The target is Hpr, a helix-turn-helix transcriptional regulator from Clostridium; the chain used here may be just one domain of it. The binding site is mostly helical, mixing greasy methionines with small polar residues and several lysines. The designs are 94-residue minibinders. All structures and outcomes here are computed, with no experimental backing.

Target sequence: MHKDGVRIARLLASVNKTIHKNMGGMLNDFGFTVPQMMVIGTLLSQDKKMKISELSKAMQLSNSTMSAMLNGLEKRKVIKREKSDKDRRVTYIELEDEYKEIAEQINKKVEDYLESIIKKASYEKVQLIINGLENMQELLDAHNESDNT

Starting design: FFRLMFEILKVAFKVNDKDKQEIFKILMEFLSYIFKDGKSDDDSEESDEEYIRARRKFLRDTIRVLKRALKTLKGKDKKRAKNLIKTLEILAAI

Backbone model:
Amino acid sequence: MHKDGVRIARLLASVNKTIHKNMGGMLNDFGFTVPQMMVIGTLLSQDKKMKISELSKAMQLSNSTMSAMLNGLEKRKVIKREKSDKDRRVTYIELEDEYKEIAEQINKKVEDYLESIIKKASYEKVQLIINGLENMQELLDAHNESDNT
Amino acid sequence: FFRLMFEILKVAFKVNDKDKQEIFKILMEFLSYIFKDGKSDDDSEESDEEYIRARRKFLRDTIRVLKRALKTLKGKDKKRAKNLIKTLEILAAI
Repeated sequence: MHKDGVRIARLLASVNKTIHKNMGGMLNDFGFTVPQMMVIGTLLSQDKKMKISELSKAMQLSNSTMSAMLNGLEKRKVIKREKSDKDRRVTYIELEDEYKEIAEQINKKVEDYLESIIKKASYEKVQLIINGLENMQELLDAHNESDNT
Repeated sequence: FFRLMFEILKVAFKVNDKDKQEIFKILMEFLSYIFKDGKSDDDSEESDEEYIRARRKFLRDTIRVLKRALKTLKGKDKKRAKNLIKTLEILAAI
């Protein structure tokens, strides 16, 4: 009886936990709360400006609580606000262009962290890891394609 | 993890407001757990089992909401959600 799927999932979870723990310090250096991280992640996922009311509703936060949280992000130049020309009570938010550069720098730091670990391994061991991950990606992609037909 | 979260968020803005709110709650709960655990230096077996349990709860709760939302989704949004559900089911079964 083979339980390779269970072992793979537990290895991925363990690896992800260790990576997230070690990278958690980098995110803490920016000092974001969980609600603030949700706002940033949502703006990144949508890659467009969004209504504050839409975010308040989705997060089930009062407008005053949402506004206070967004004030912190705006002061730090993470987001910018823009009032609607049609209705001045409607306000849009989006990520500042400067923060998009900071997000890319965070990604660079993640890559540098992983690279420093991999440099300690032999070339052959690194190739085995890459091939294993590529094989896993191919299996997931093939499963999704069969369902799309 | 972050890629999976973005895919979940993309689908969340295609579903009704009640399901969207539930997805946000599920994501925020799991992020809060990860962030709290990241502040701790505890690498004990209890911490690992709590992480596995929290991960499974997150995956199963997300699947439940997405399956419910499928009833109202159409076209490519429905296909996108179906593919996401299958990915989540594989991860949850493991």

At the start, the binder's first helix lies against target Gly41 to Gln46, its second covers Met38 and Met59, and its third reaches Lys17. Each step makes replacements in the binder and is compared with the running best.

## Step 1: Phe6→Leu

With Phe6→Leu, the binder is predicted to associate less readily than the starting design. Phe6 rests on target Gly41, Leu44 and Ser45, whereas the variant cannot be placed reliably. Glycine has no side chain, so it probably leaves room that a broad ring fills better than leucine. Phe6 stays.

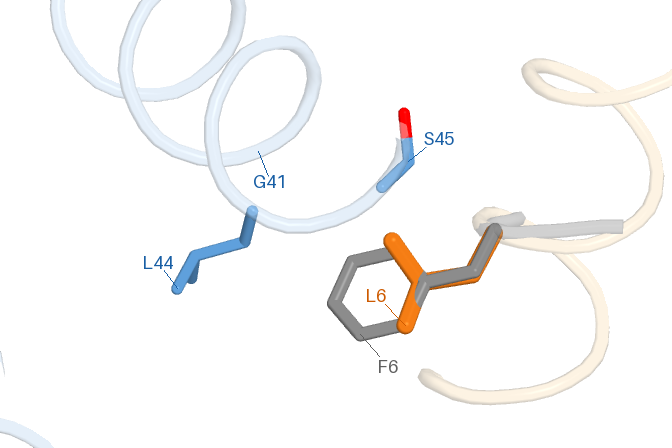
Phe6→Leu, laid onto the earlier pose near target Gly41, Leu44 and Ser45, with the old side chain gray, the new one orange and target residues blue. Here and below, any dashes link polar atoms that lie close in one sampled model; the discussion ignores those that don't recur across predictions.

## Step 2: Leu9→Ile

Carrying Leu9→Ile, the binder is expected to attach more firmly. Leu9 touches target Ser45; isoleucine keeps that contact and adds Thr42, perhaps because branching nearer the backbone suits these short side chains. Elsewhere, binder Tyr51 gains a hydrogen bond to target His20. This becomes the running best.

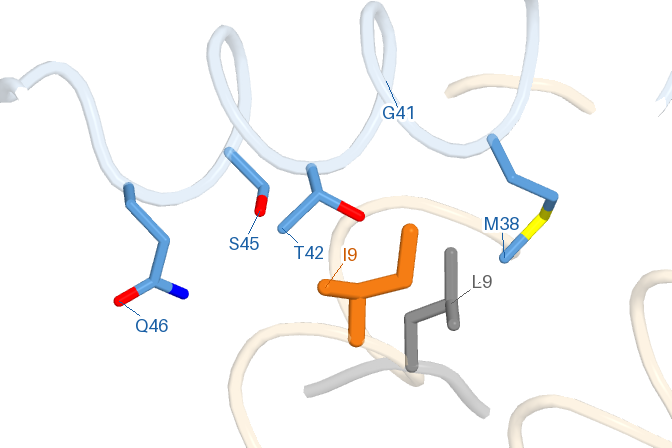
Leu9→Ile beside target Met38, Gly41, Thr42, Ser45 and Gln46.

## Step 3: Lys10→Gln + Phe24→Arg

Under Lys10→Gln + Phe24→Arg, predicted binding is far worse, and no dependable pose emerges. Lys10 only grazes target Ser45 and Gln46, while Phe24 sits against Met38, Ala58 and Met59. A charge in that greasy patch is the likelier culprit, though neither replacement is tested alone. Both are dropped.

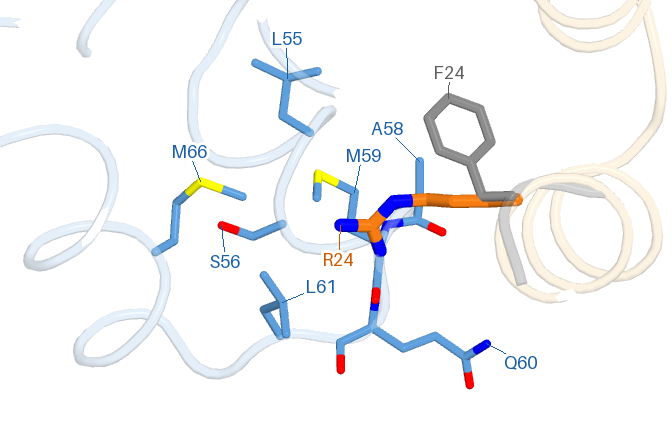
Phe24→Arg, laid onto the earlier pose near target Ala58, Met59 and Leu61.

## Step 4: Phe13→Ser

With Phe13→Ser, modelled binding drops sharply. Phe13 spans target Thr42, Gln46, Met50 and Glu54, and with serine the complex becomes uncertain. A small hydroxyl side chain presumably cannot cover the surface that the ring buries. Phe13 stays.

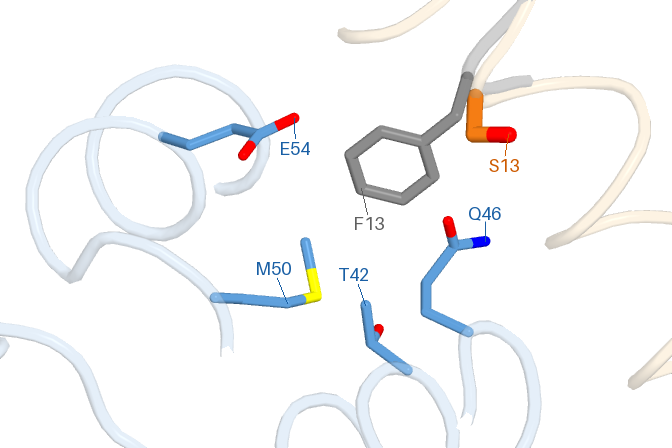
Phe13→Ser, laid onto the earlier pose near target Thr42, Gln46, Met50 and Glu54.

## Step 5: Phe2→Leu + Phe13→Ile

Taking on Phe2→Leu + Phe13→Ile brings a large predicted loss of binding, with no clear placement. Phe2 leans on target Leu27, and Phe13 on the patch around Thr42. Both new residues are hydrophobic, so greasiness alone seems insufficient, although the pairing hides which ring is missed. Neither replacement is kept.

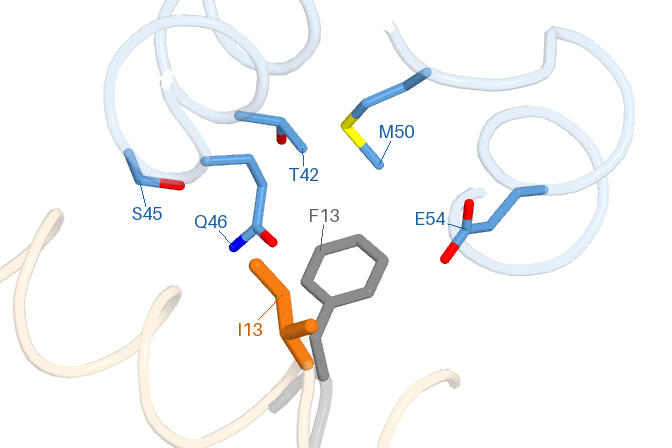
Phe13→Ile, laid onto the earlier pose near target Thr42, Gln46 and Met50.

## Step 6: Lys20→Ser + Arg55→Lys

The Lys20→Ser + Arg55→Lys variant is predicted to associate far less readily, and its pose is unreliable. Lys20 lies against target Ala58, and Arg55 merely brushes Asn16. Such modest contacts do not explain so large a loss. The running best stands.

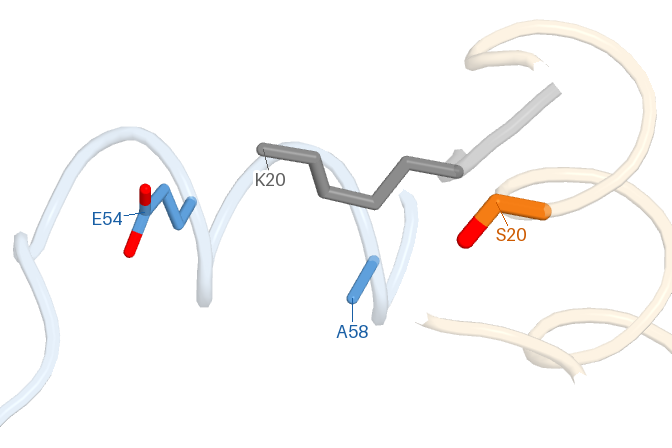
Lys20→Ser beside target Glu54 and Ala58.

## Step 7: Leu27→Met + Lys86→Arg

Carrying Leu27→Met + Lys86→Arg, the binder should attach about as firmly, according to the model. Methionine meets target Met38 just as leucine does, a like-for-like hydrophobic exchange. Lys86 hardly reaches target Asn144, and arginine finds no lasting partner. The pair is not adopted.

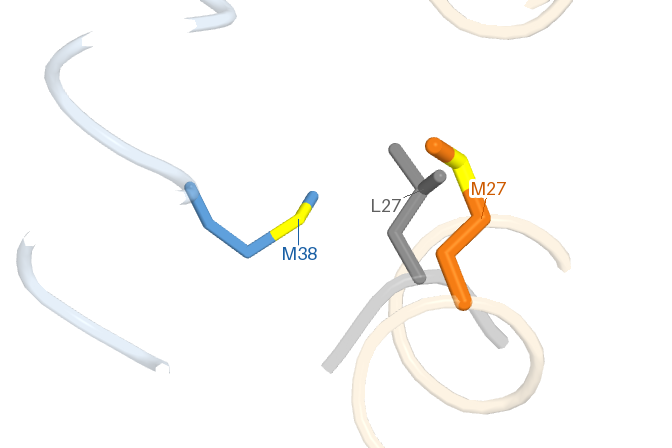
Leu27→Met beside target Met38.

## Step 8: Phe13→Glu + Gln21→Lys

Under Phe13→Glu + Gln21→Lys, computed binding is much worse, with no trustworthy pose. Glutamate would replace the ring with a negative charge near target Glu54. Gln21 hydrogen-bonds to the backbone of target Lys57 and touches Ala58 and Gln60; lysine would bring like charges together there. Either could hurt, and both are discarded.

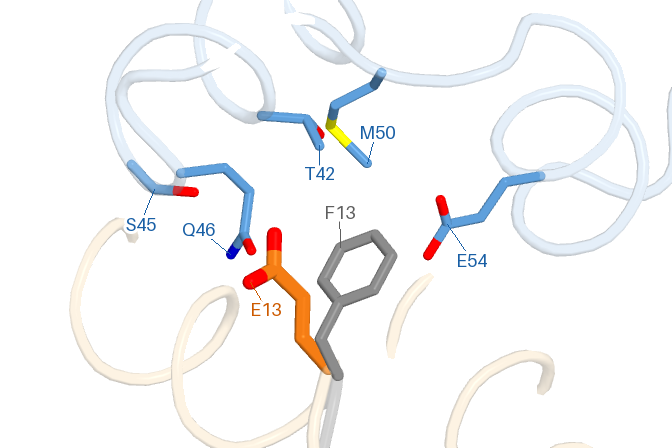
Phe13→Glu, laid onto the earlier pose near target Thr42, Met50 and Glu54.

## Step 9: Met28→Tyr + Phe30→Asp

With Met28→Tyr + Phe30→Asp, modelled binding holds roughly steady. Tyrosine keeps methionine's contacts with target Pro35 and Met38 but trades Met59 for Val34, while binder Leu27 loses Met38. The packing seems rearranged without net gain. Position 30 has no stable target contact either way. The running best is unchanged.

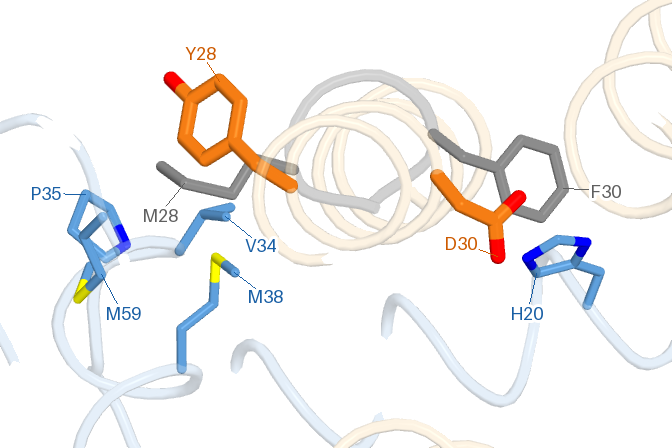
Met28→Tyr + Phe30→Asp, shown with target His20, Val34, Pro35, Met38 and Met59.

## Step 10: Ile90→Phe

Taking on Ile90→Phe brings little change in predicted binding. Isoleucine skims target Leu140 and Asn144, and the larger ring settles against Leu140. This contact lies outside the main site and apparently adds little, so Ile90 stays.

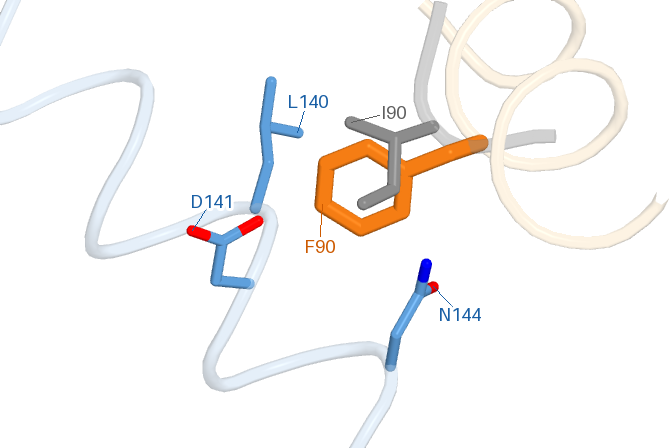
Ile90→Phe beside target Leu140, Asp141 and Asn144.

## Step 11: Glu49→Lys

The Glu49→Lys variant is expected to associate about as readily as the running best. Glutamate forms a salt bridge with target Arg10, which lysine loses. Exposed charge pairs compete with water and often contribute little, as may be the case here. The replacement is not kept.

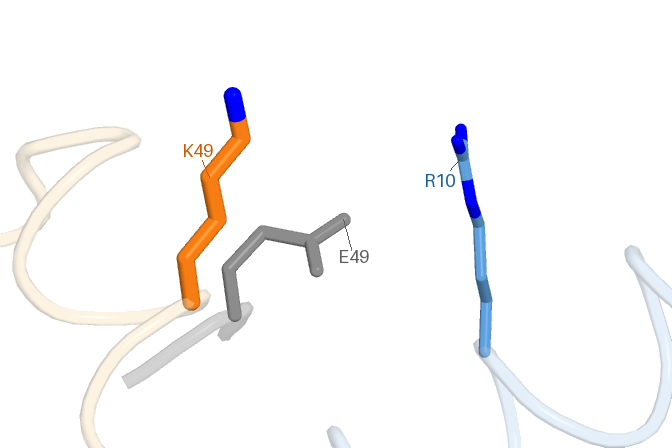
Glu49→Lys beside target Arg10.

## Step 12: Phe2→Val + Phe35→Met

Carrying Phe2→Val + Phe35→Met, the binder is predicted to attach more firmly. Valine gives up target Leu27 and only grazes Met23 and Asn107. Met35 keeps the ring's contacts with target Leu27, Val34 and Met37, and adds packing and a backbone hydrogen bond with Asn28.

Binder Phe1 also gains target Met23, Ser32 gains Val34, and Asp42 gains a backbone hydrogen bond with Lys21. Slimmer side chains may let the binder settle closer, though the credit cannot be divided. Both replacements enter the running best.

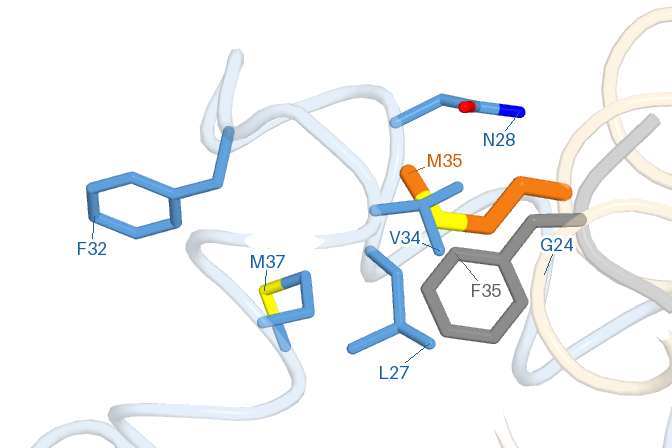
Phe35→Met beside target Leu27, Asn28, Val34 and Met37.

## Step 13: Ile9→Thr + Met35→Val

Under Ile9→Thr + Met35→Val, predicted binding is far worse, and the binder's position is unresolved. Threonine would offer less hydrophobic surface to target Thr42 and Ser45, while valine may be too short to span Leu27, Asn28, Val34 and Met37. Either could account for the loss, and both are dropped.

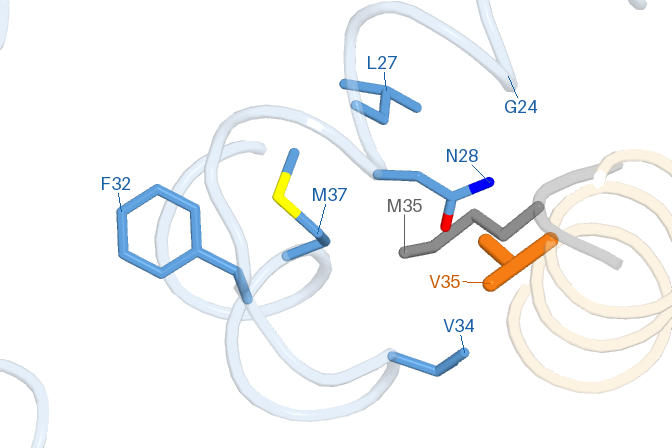
Met35→Val, laid onto the earlier pose near target Leu27, Asn28, Val34 and Met37.

## Step 14: Phe6→Leu

With Phe6→Leu, now on the updated running best, modelled binding falls steeply. Again no convincing pose replaces the one with the ring on target Gly41, Leu44 and Ser45. Gains elsewhere apparently cannot make up for it, so Phe6 stays.

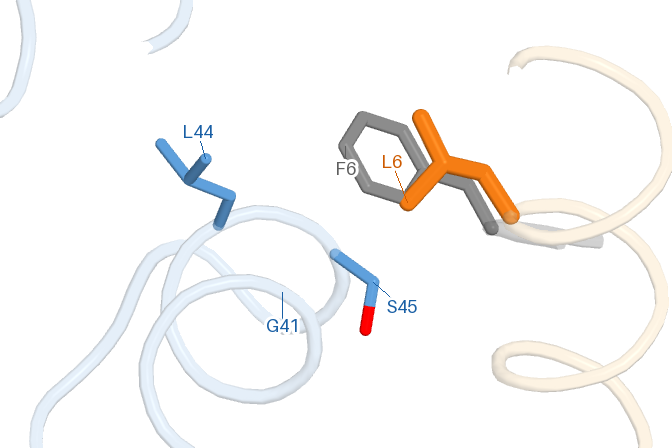
Phe6→Leu, laid onto the earlier pose near target Gly41, Leu44 and Ser45.

## Step 15: Asp37→Leu

Taking on Asp37→Leu brings a large predicted improvement in binding. Despite its opposite charge, aspartate scarcely meets target Lys17 and Lys21. Leucine nestles against both and against His20, and binder Asp42 shifts its backbone hydrogen bond from Lys21 to Lys17. Lysine's charge sits at the tip of a long hydrocarbon stem, and leucine probably gains by covering those stems. This becomes the running best.

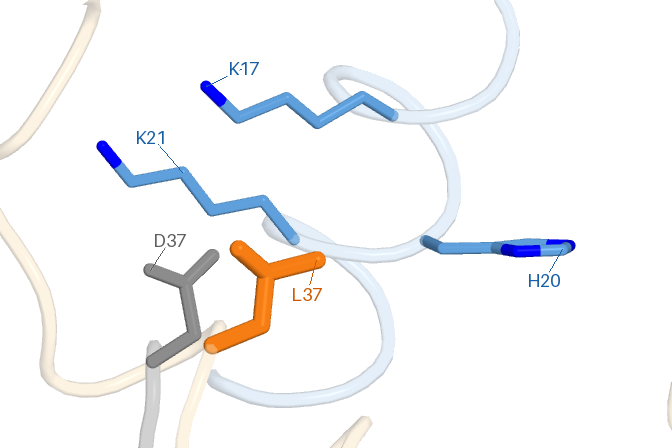
Asp37→Leu beside target Lys17, His20 and Lys21.

## Step 16: Phe1→Met + Ile90→Ala

The Phe1→Met + Ile90→Ala variant is predicted to associate more readily than the running best. Phe1 touches target Met23, while flexible methionine reaches His20 as well. Position 90 has no persistent target contact before or after, which points toward Met1 without isolating its effect. Both are carried forward.

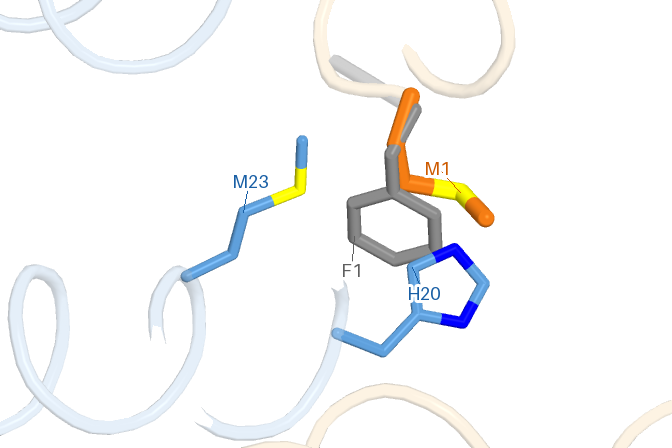
Phe1→Met beside target His20 and Met23.

## Step 17: Phe6→Leu + Phe13→Met

Carrying Phe6→Leu + Phe13→Met, the binder is expected to attach far less firmly, with no credible pose. It gives up the rings covering target Gly41, Leu44 and Ser45, and Thr42, Gln46 and Met50. Leu6 is already harmful alone in these predictions, so Met13 cannot be judged separately. Neither is kept.

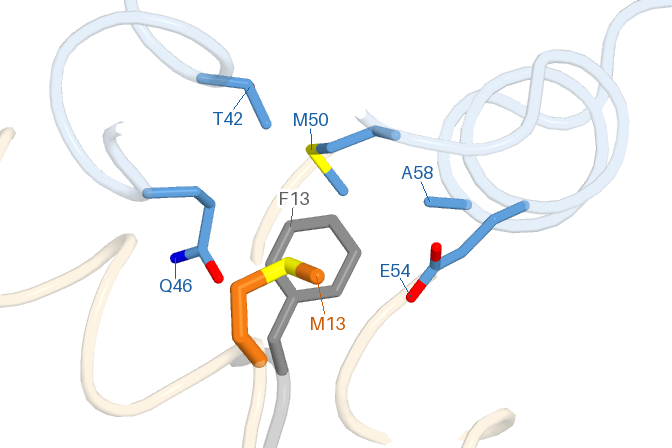
Phe13→Met, laid onto the earlier pose near target Thr42, Gln46 and Met50.

## What the target wants

The best design overall comes from step 16 and carries Phe1→Met + Phe2→Val + Leu9→Ile + Phe35→Met + Asp37→Leu + Ile90→Ala. It is predicted to bind far better than the start, with a confidently modelled interface.

Final design: MVRLMFEIIKVAFKVNDKDKQEIFKILMEFLSYIMKLGKSDDDSEESDEEYIRARRKFLRDTIRVLKRALKTLKGKDKKRAKNLIKTLEALAAI

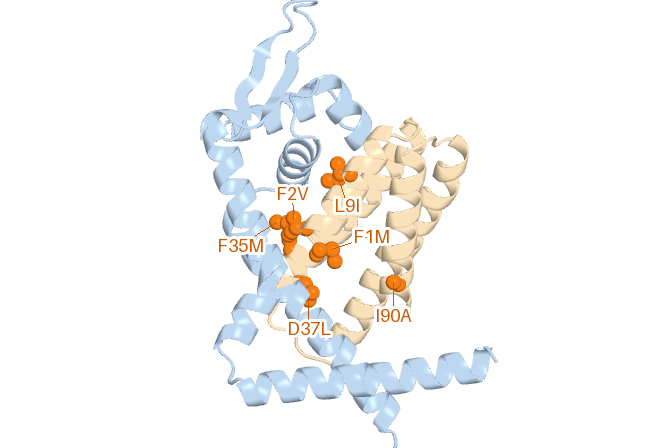
The final complex, with the target pale blue, the binder pale orange and side chains that differ from the start as orange spheres.

The predictions favor aromatic rings at binder positions 6 and 13, with isoleucine at 9, covering the target helix around Gly41, Thr42 and Ser45. They favor leucine at 37 against target Lys17, His20 and Lys21. Flexible methionines at 1 and 35 also appear to suit, though each arrives with a second replacement.

Binder Phe24, Leu27, Met28 and Leu31 supply hydrophobic cover for target Met38, with some latitude at 27 and 28. Around this, the modelled interface retains polar links from binder Asp17 and Gln21 to target Lys57, Asp43 to Lys21, Ser47 and Asp48 to Lys17, and Tyr51 to His20.

The predictions argue against shrinking Phe6 or Phe13 and, less directly, against putting charges at 13 or 24 or disturbing Lys20 and Arg55 together. They show little reward for extra bulk at 90 or for the salt bridge at 49. Above all, they favor well-fitted hydrophobic side chains, even beside the target's lysines.